Student: The target is a C-type lysozyme inhibitor domain-containing protein from the SAR86 cluster, possibly just one domain of it: MKIKLLTLMVSTPFFINATEIICAGQGNQGELIAIELNYFEAKKEVQIDDMLYPIQIDNKFAIAWSNTADGVDFVNILSKINGSLQVIMNDEEGNQNLRASLQCVEAKKALF

The starting binder is a nanobody, numbered sequentially rather than by an antibody scheme: EVQLVESGGGLVQAGGSLRLSCVASGITNLSSYMAWYRQPPGNERDWVATIYNDGTDYADSVKGRFTVSRDNAKNTLYLQMNSLEPEDTATYYCWDFVRQIWGQGTLVTVSS

Backbone model:
Amino acid sequence: MKIKLLTLMVSTPFFINATEIICAGQGNQGELIAIELNYFEAKKEVQIDDMLYPIQIDNKFAIAWSNTADGVDFVNILSKINGSLQVIMNDEEGNQNLRASLQCVEAKKALF
Amino acid sequence: EVQLVESGGGLVQAGGSLRLSCVASGITNLSSYMAWYRQPPGNERDWVATIYNDGTDYADSVKGRFTVSRDNAKNTLYLQMNSLEPEDTATYYCWDFVRQIWGQGTLVTVSS
């Protein structure tokens, strides 16, 4: 069920520069993963579903942010160069585990 | 336990060069996103340089004078600093974004 925003009278000015990005690929157990995200460059935020995440890295090579899900800490690095999104967690020993490597495109470019 | 240990700092005259090293221990590889920061005396930590997969990026104040590189076989990140200026005086820190850890820092003092 989509959230029905009543399109509040002032909601439009707050969404002027979102880049819609679609990512798809496989997780580390072979599961298929698809993610839609909105990149708010001016606000330095990414939105996935109903969650907003502050961007920690935003430069000419990448945007990156962190999140926690089910007690596990993740780091997400989306390359502006090749479009890959790497979802990484650290295990208790400090080894990095690639949980997913997805390929991303800007939604409008994916159609044309 | 994962640790980053910086070395190579010291006292140098303006116009000189230093090479900083950051050795990662307790791990099998460096993270894909590593950076150098510096903290001048009495100031906040400032970004200096980033290395990420296929690319490097630099703060404008050091571009052309500093070079970040890594040797994955040695788990070591480097910062080559040339044409040093007194404003480069700071404690330099290695940062592993993916693991969210900092090194202890190494002091660089550039005398006029």
């Amino acid at each position: 069920m989509k959230i029905k925003l009543l399109t509040l009278m002032v909601s439009t000015p707050f969404f002027i520069n979102a880049t819609e990005i679609i990512c798809a690929g496989q997780g580390n157990q072979g599961e298929l993963i698809a993610i839609e995200l909105n990149y708010f460059e001016a606000k330095k935020e990414v939105q996935i579903d109903d969650m907003l995440y502050p961007i920690q890295i935003d430069n000419k090579f990448a945007i990156a942010w962190s999140n926690t899900a089910d007690g596990v800490d993740f780091v997400n690095i989306l390359s502006k160069i090749n479009g890959s999104l790497q979802v990484i967690m650290n295990d208790e020993e400090g080894n990095q585990n690639l949980r997913a490597s997805l390929q991303c495109v800007e939604a409008k470019k994916a159609l044309f | 336990e994962v640790q980053l240990v910086e070395s190579g700092g010291g006292l140098v005259q303006a116009g000189g060069s230093l090479r900083l090293s950051c050795v990662a221990s307790g791990i099998t590889n460096l993270s894909s996103y590593m950076a150098w920061y510096r903290q001048p005396p009495g100031n906040e930590r400032d970004w200096v340089a980033t290395i990420y997969n296929d690319g490097t990026d630099y703060a404008d104040s050091v571009k052309g004078r500093f070079t970040v590189s890594r040797d994955n076989a040695k788990n070591t990140l480097y910062l080559q600093m040339n044409s040093l200026e007194p404003e480069d005086t700071a404690t330099y820190y290695c940062w592993d974004f993916v693991r969210q850890i900092w090194g202890q820092g190494t002091l660089v003092t550039v005398s006029s």

Where does it sit?

Tutor: On target strands carrying the nonpolar I57, A62, A64, V75, I77 and I88 among the polar Q56, N59, N90 and Q96, with G94 and the loop residues K60, F61 and I81 nearby. All structures and outcomes here are computed, and none is confirmed by experiment.

Student: The first trial is S31D in the binder's CDR1, where serine hydrogen-bonds to target Q96. Is the variant predicted to bind more tightly?

Tutor: No, more weakly, and it has no reliable placement. Burying a charge beside Q96 may cost more than burying a hydroxyl.

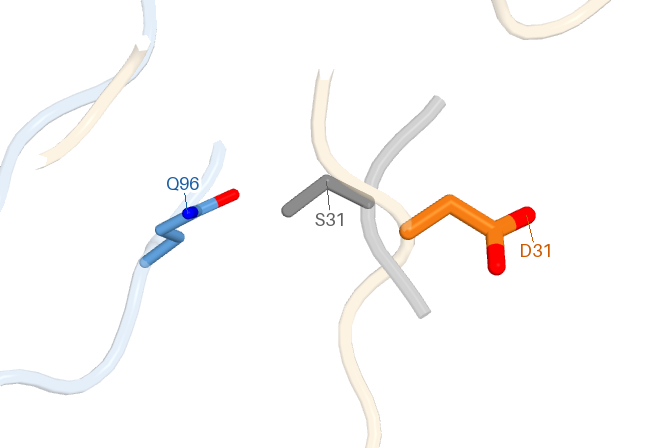
S31D near target Q96, with the old side chain gray, the new one orange and target residues blue. Throughout, dashed lines are the polar contacts of just the one model drawn; the discussion ignores those that don't recur across predictions.

Student: In CDR2, D57 lies against target K60 and F61, forming a salt bridge with K60. Would D57S improve the prediction?

Tutor: No, it is a setback, and the pose becomes uncertain. Neutral serine cannot replace the charge pairing, which probably matters.

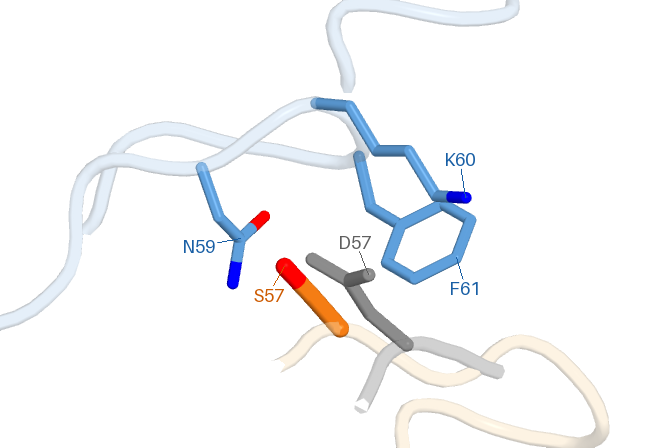
D57S near target N59, K60 and F61.

Student: F97 in CDR3 contacts target Q56, I57, A64, V75 and I77. Does predicted binding go down with F97V?

Tutor: Yes, it drops, with no dependable pose. Valine is hydrophobic but likely too small to cover this patch.

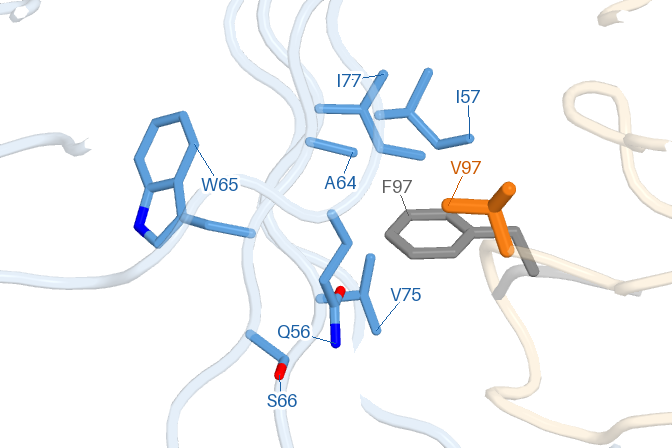
F97V among target Q56, I57, A64, V75 and I77.

Student: R99 in CDR3 hydrogen-bonds to the backbone of target G94 and rests against Q96. Is R99D expected to bind more tightly?

Tutor: No, more weakly, and its placement is unclear. Aspartate is short and cannot donate a hydrogen bond to a backbone carbonyl, arginine's likely role.

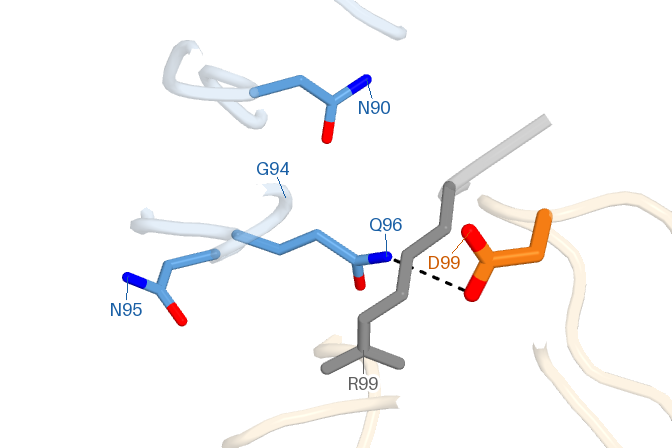
R99D near target G94 and Q96.

Student: L30 in CDR1 grazes target Q96, and Q100 in CDR3 brushes Q56, S66 and V75. Would L30A with Q100Y be a predicted improvement?

Tutor: No, a step back, without a trustworthy pose. Tyrosine might crowd the site, or alanine might loosen CDR1, but the pair cannot be separated.

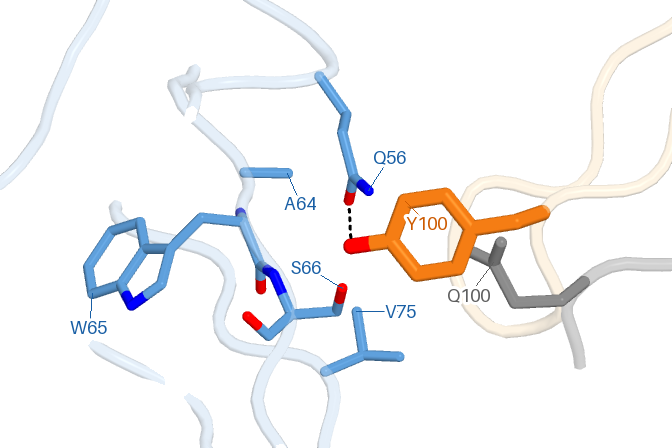
Q100Y near target Q56, S66 and V75.

Student: In CDR1, I27 touches target G94, and S31 has its bond to Q96. Does modelled binding fall with I27Y and S31Y?

Tutor: Yes, it falls, and the arrangement is unresolved. The rings may be too bulky, though either mutation could be responsible.

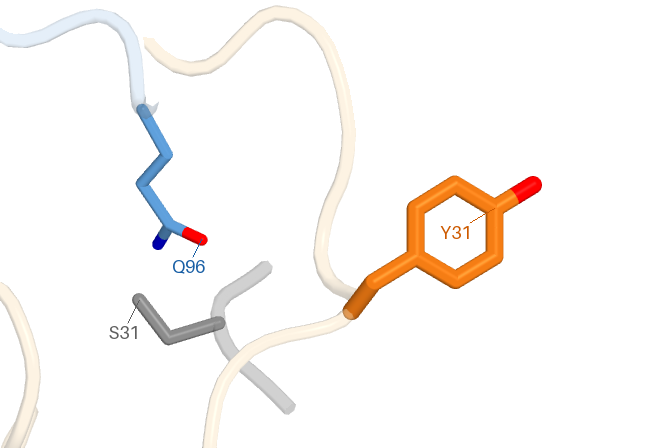
S31Y near target Q96, with the variant laid onto the earlier design's pose.

Student: W95 in CDR3 leans on target I57. Is W95F predicted to hold more tightly?

Tutor: No, less tightly, with an uncertain pose. The smaller ring may reach I57 poorly or give CDR3 less support.

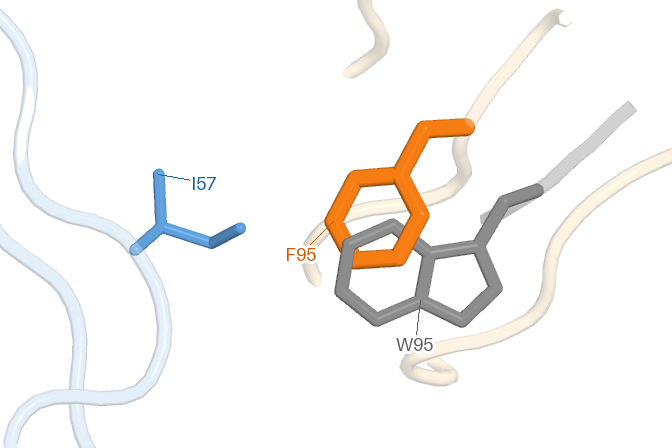
W95F beside target I57.

Student: Back to R99, which meets target G94 and Q96. Would R99L improve the prediction?

Tutor: No, it is a setback, again without a settled pose. Both aspartate and leucine lose ground, suggesting that arginine's reach and hydrogen-bond donors matter.

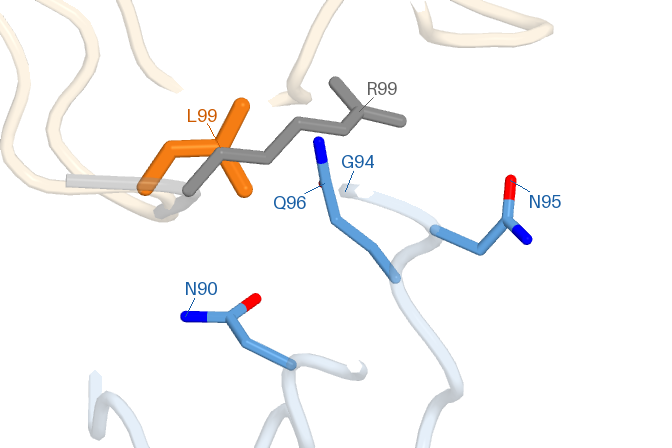
R99L near target G94 and Q96.

Student: V98 in CDR3 contacts target I88 and Q96 and makes a backbone hydrogen bond to N90. Does predicted binding go down with V98P?

Tutor: No, it goes up, and this becomes the running best. The N90 bond stays, the I88 and Q96 contacts go, and binder T50 now meets target F61. Proline may steady the loop, but the contacts alone do not explain the gain.

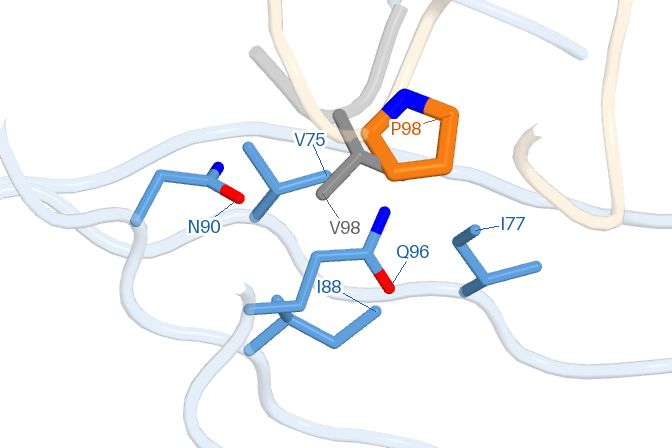
V98P near target I88, N90 and Q96.

Student: Y33 in CDR1 touches target I57 and hydrogen-bonds to N59, while Y52 in CDR2 contacts F61 and I77. Does adding Y33F and Y52L tighten predicted binding?

Tutor: No, it is far weaker, with no reliable placement. Y33F removes a bonding hydroxyl and Y52L an aromatic ring, and either loss could hurt.

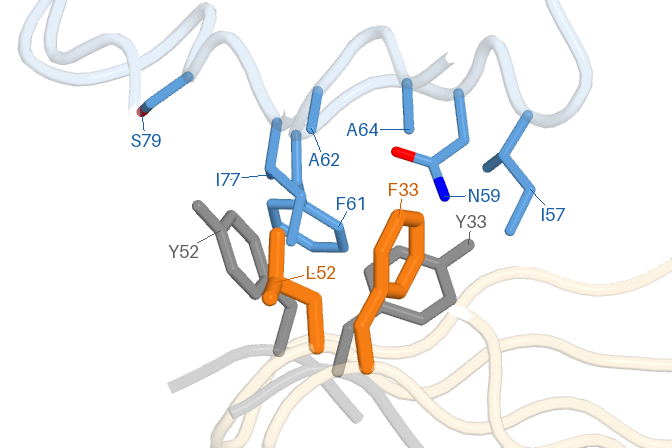
Y33F and Y52L near target I57, N59, F61 and I77.

Student: G26 in CDR1 has no lasting target contact, and G55 in CDR2 just skims target F61. Would G26K with G55L improve on the running best?

Tutor: Yes, it is a large predicted improvement, and both mutations join V98P. L55 lies against target F61 and I81, K26 finds no consistent partner, and binder T50 leaves F61. Covering those nonpolar residues is a plausible cause, but neither mutation is tried alone.

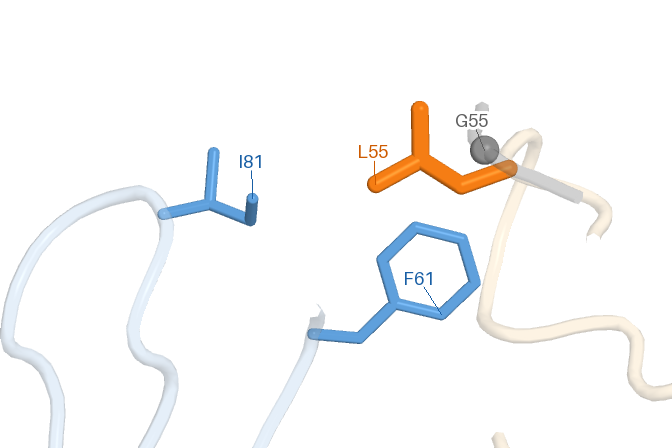
G55L beside target F61 and I81.

Student: In this running best, Q100 hydrogen-bonds to target Q56 and touches V75. Does modelled binding drop with Q100L?

Tutor: Yes, it drops. Leucine keeps the V75 contact but cannot bond to Q56, so the amide probably counts.

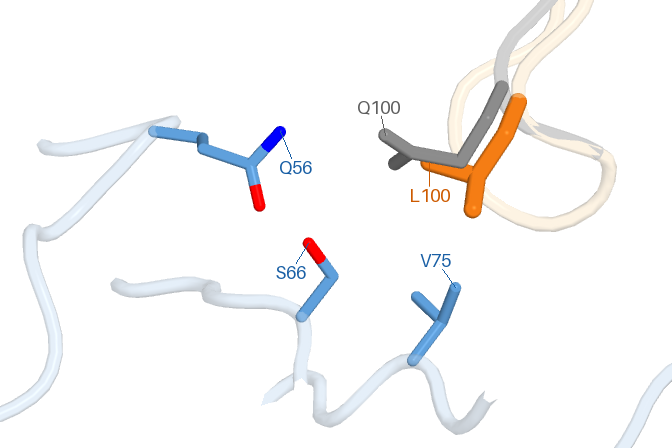
Q100L near target Q56 and V75.

Student: F97 still spans target Q56, I57, A64, V75 and I77. Is F97Q predicted to bind more tightly?

Tutor: No, far more weakly, and the pose is in doubt. A flexible polar chain seems a poor substitute for a broad hydrophobic ring.

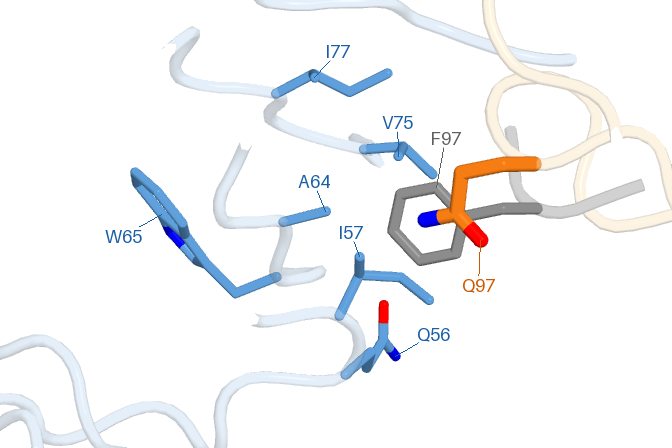
F97Q among target Q56, I57, A64, V75 and I77.

Student: With F97 on that patch and Y33 meeting target I57 and N59, would Y33F with F97H improve the prediction?

Tutor: No, it is a large setback. H97 keeps only I57, while F33 contacts I57, A62 and I77 but loses the N59 bond. Elsewhere, binder V2 gains a backbone bond with target E93, Y52 bonds to S79, and P98 meets I77. Meanwhile Y52 leaves I77, W95 leaves I57, and Q100 loses its Q56 bond. The new contacts apparently cannot compensate, though neither mutation can be singled out.

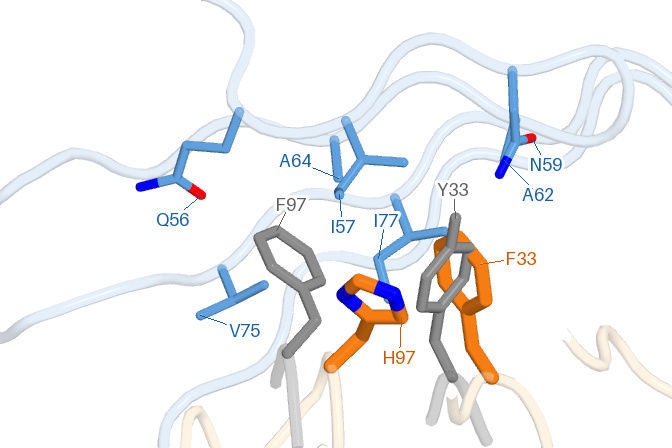
F97H and Y33F near target Q56, I57, N59, A62 and I77.

Student: P98 has just its backbone bond to target N90. Does predicted binding go down with P98N?

Tutor: No, it rises, and N98 replaces proline in the running best. It keeps the N90 bond and both touches and hydrogen-bonds to target Q96, while binder F97 gains contact with W65. Pairing asparagine's amide with glutamine's probably helps.

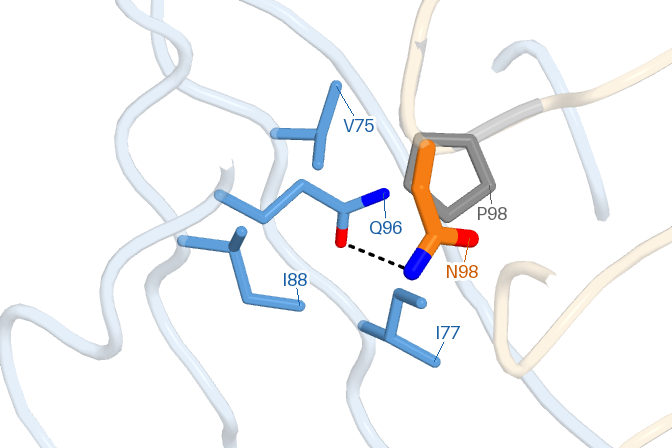
P98N near target I88 and Q96.

Student: Q100 still bonds to target Q56 and touches V75. Is Q100H expected to bind more tightly?

Tutor: No, far more weakly. Histidine bonds to target S66 instead, losing Q56 and V75, and binder F97 leaves W65. As with leucine, losing the Q56 bond may be the cost, and a different hydrogen bond does not seem to repay it.

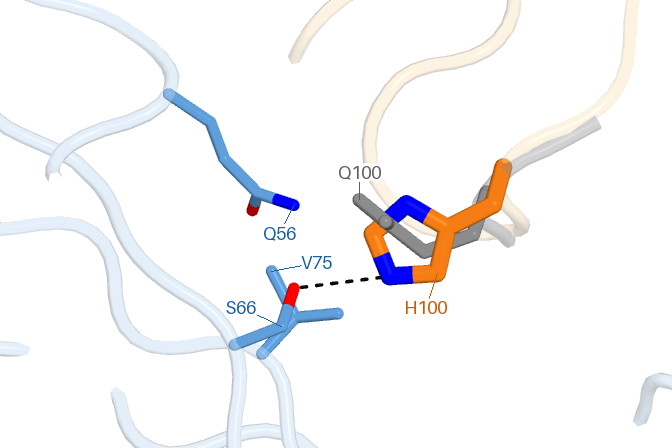
Q100H near target Q56, S66 and V75.

Student: N98 bonds to target N90 through its backbone and also to Q96. Would N98R be a predicted improvement?

Tutor: No, a large setback, with no dependable pose. Valine, proline and asparagine are all compact, so arginine may be too long or too charged here.

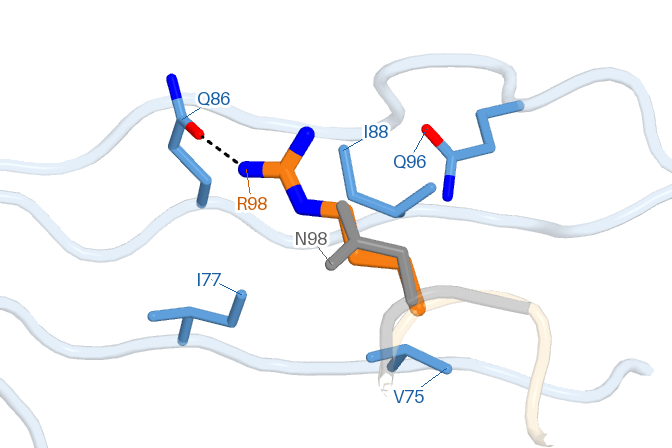
N98R near target V75, I77, I88 and Q96.

Student: Which design is best overall?

Tutor: The one carrying G26K, G55L and V98N relative to the start. Its predicted binding is far better, and its modelled interface is confident. Its sequence is: EVQLVESGGGLVQAGGSLRLSCVASKITNLSSYMAWYRQPPGNERDWVATIYNDLTDYADSVKGRFTVSRDNAKNTLYLQMNSLEPEDTATYYCWDFNRQIWGQGTLVTVSS

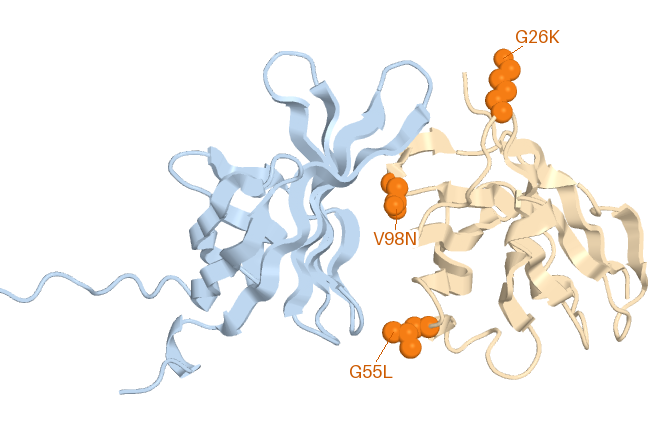
The final complex, with the target pale blue, the binder pale orange and side chains that differ from the start as orange spheres.

Student: What does this target want from a binder?

Tutor: The predictions favor a large hydrophobic ring at binder position 97, covering target I57, A64, V75 and I77, with tryptophan at 95 beside it. They favor keeping Y33 and Y52 and adding leucine at 55 against target F61 and I81, although these positions are changed only in pairs, and L55 arrives with K26.

Around that core they favor matched polar partners: binder D57 for target K60, R99 for the G94 backbone, Q100 for Q56, and S31 and N98 for Q96, with the backbone at 98 bonded to N90. They disfavor smaller or polar residues at 97, a smaller ring at 95, aspartate at 31, arginine at 98, and replacements that give up the polar bonds at 57, 99 or 100.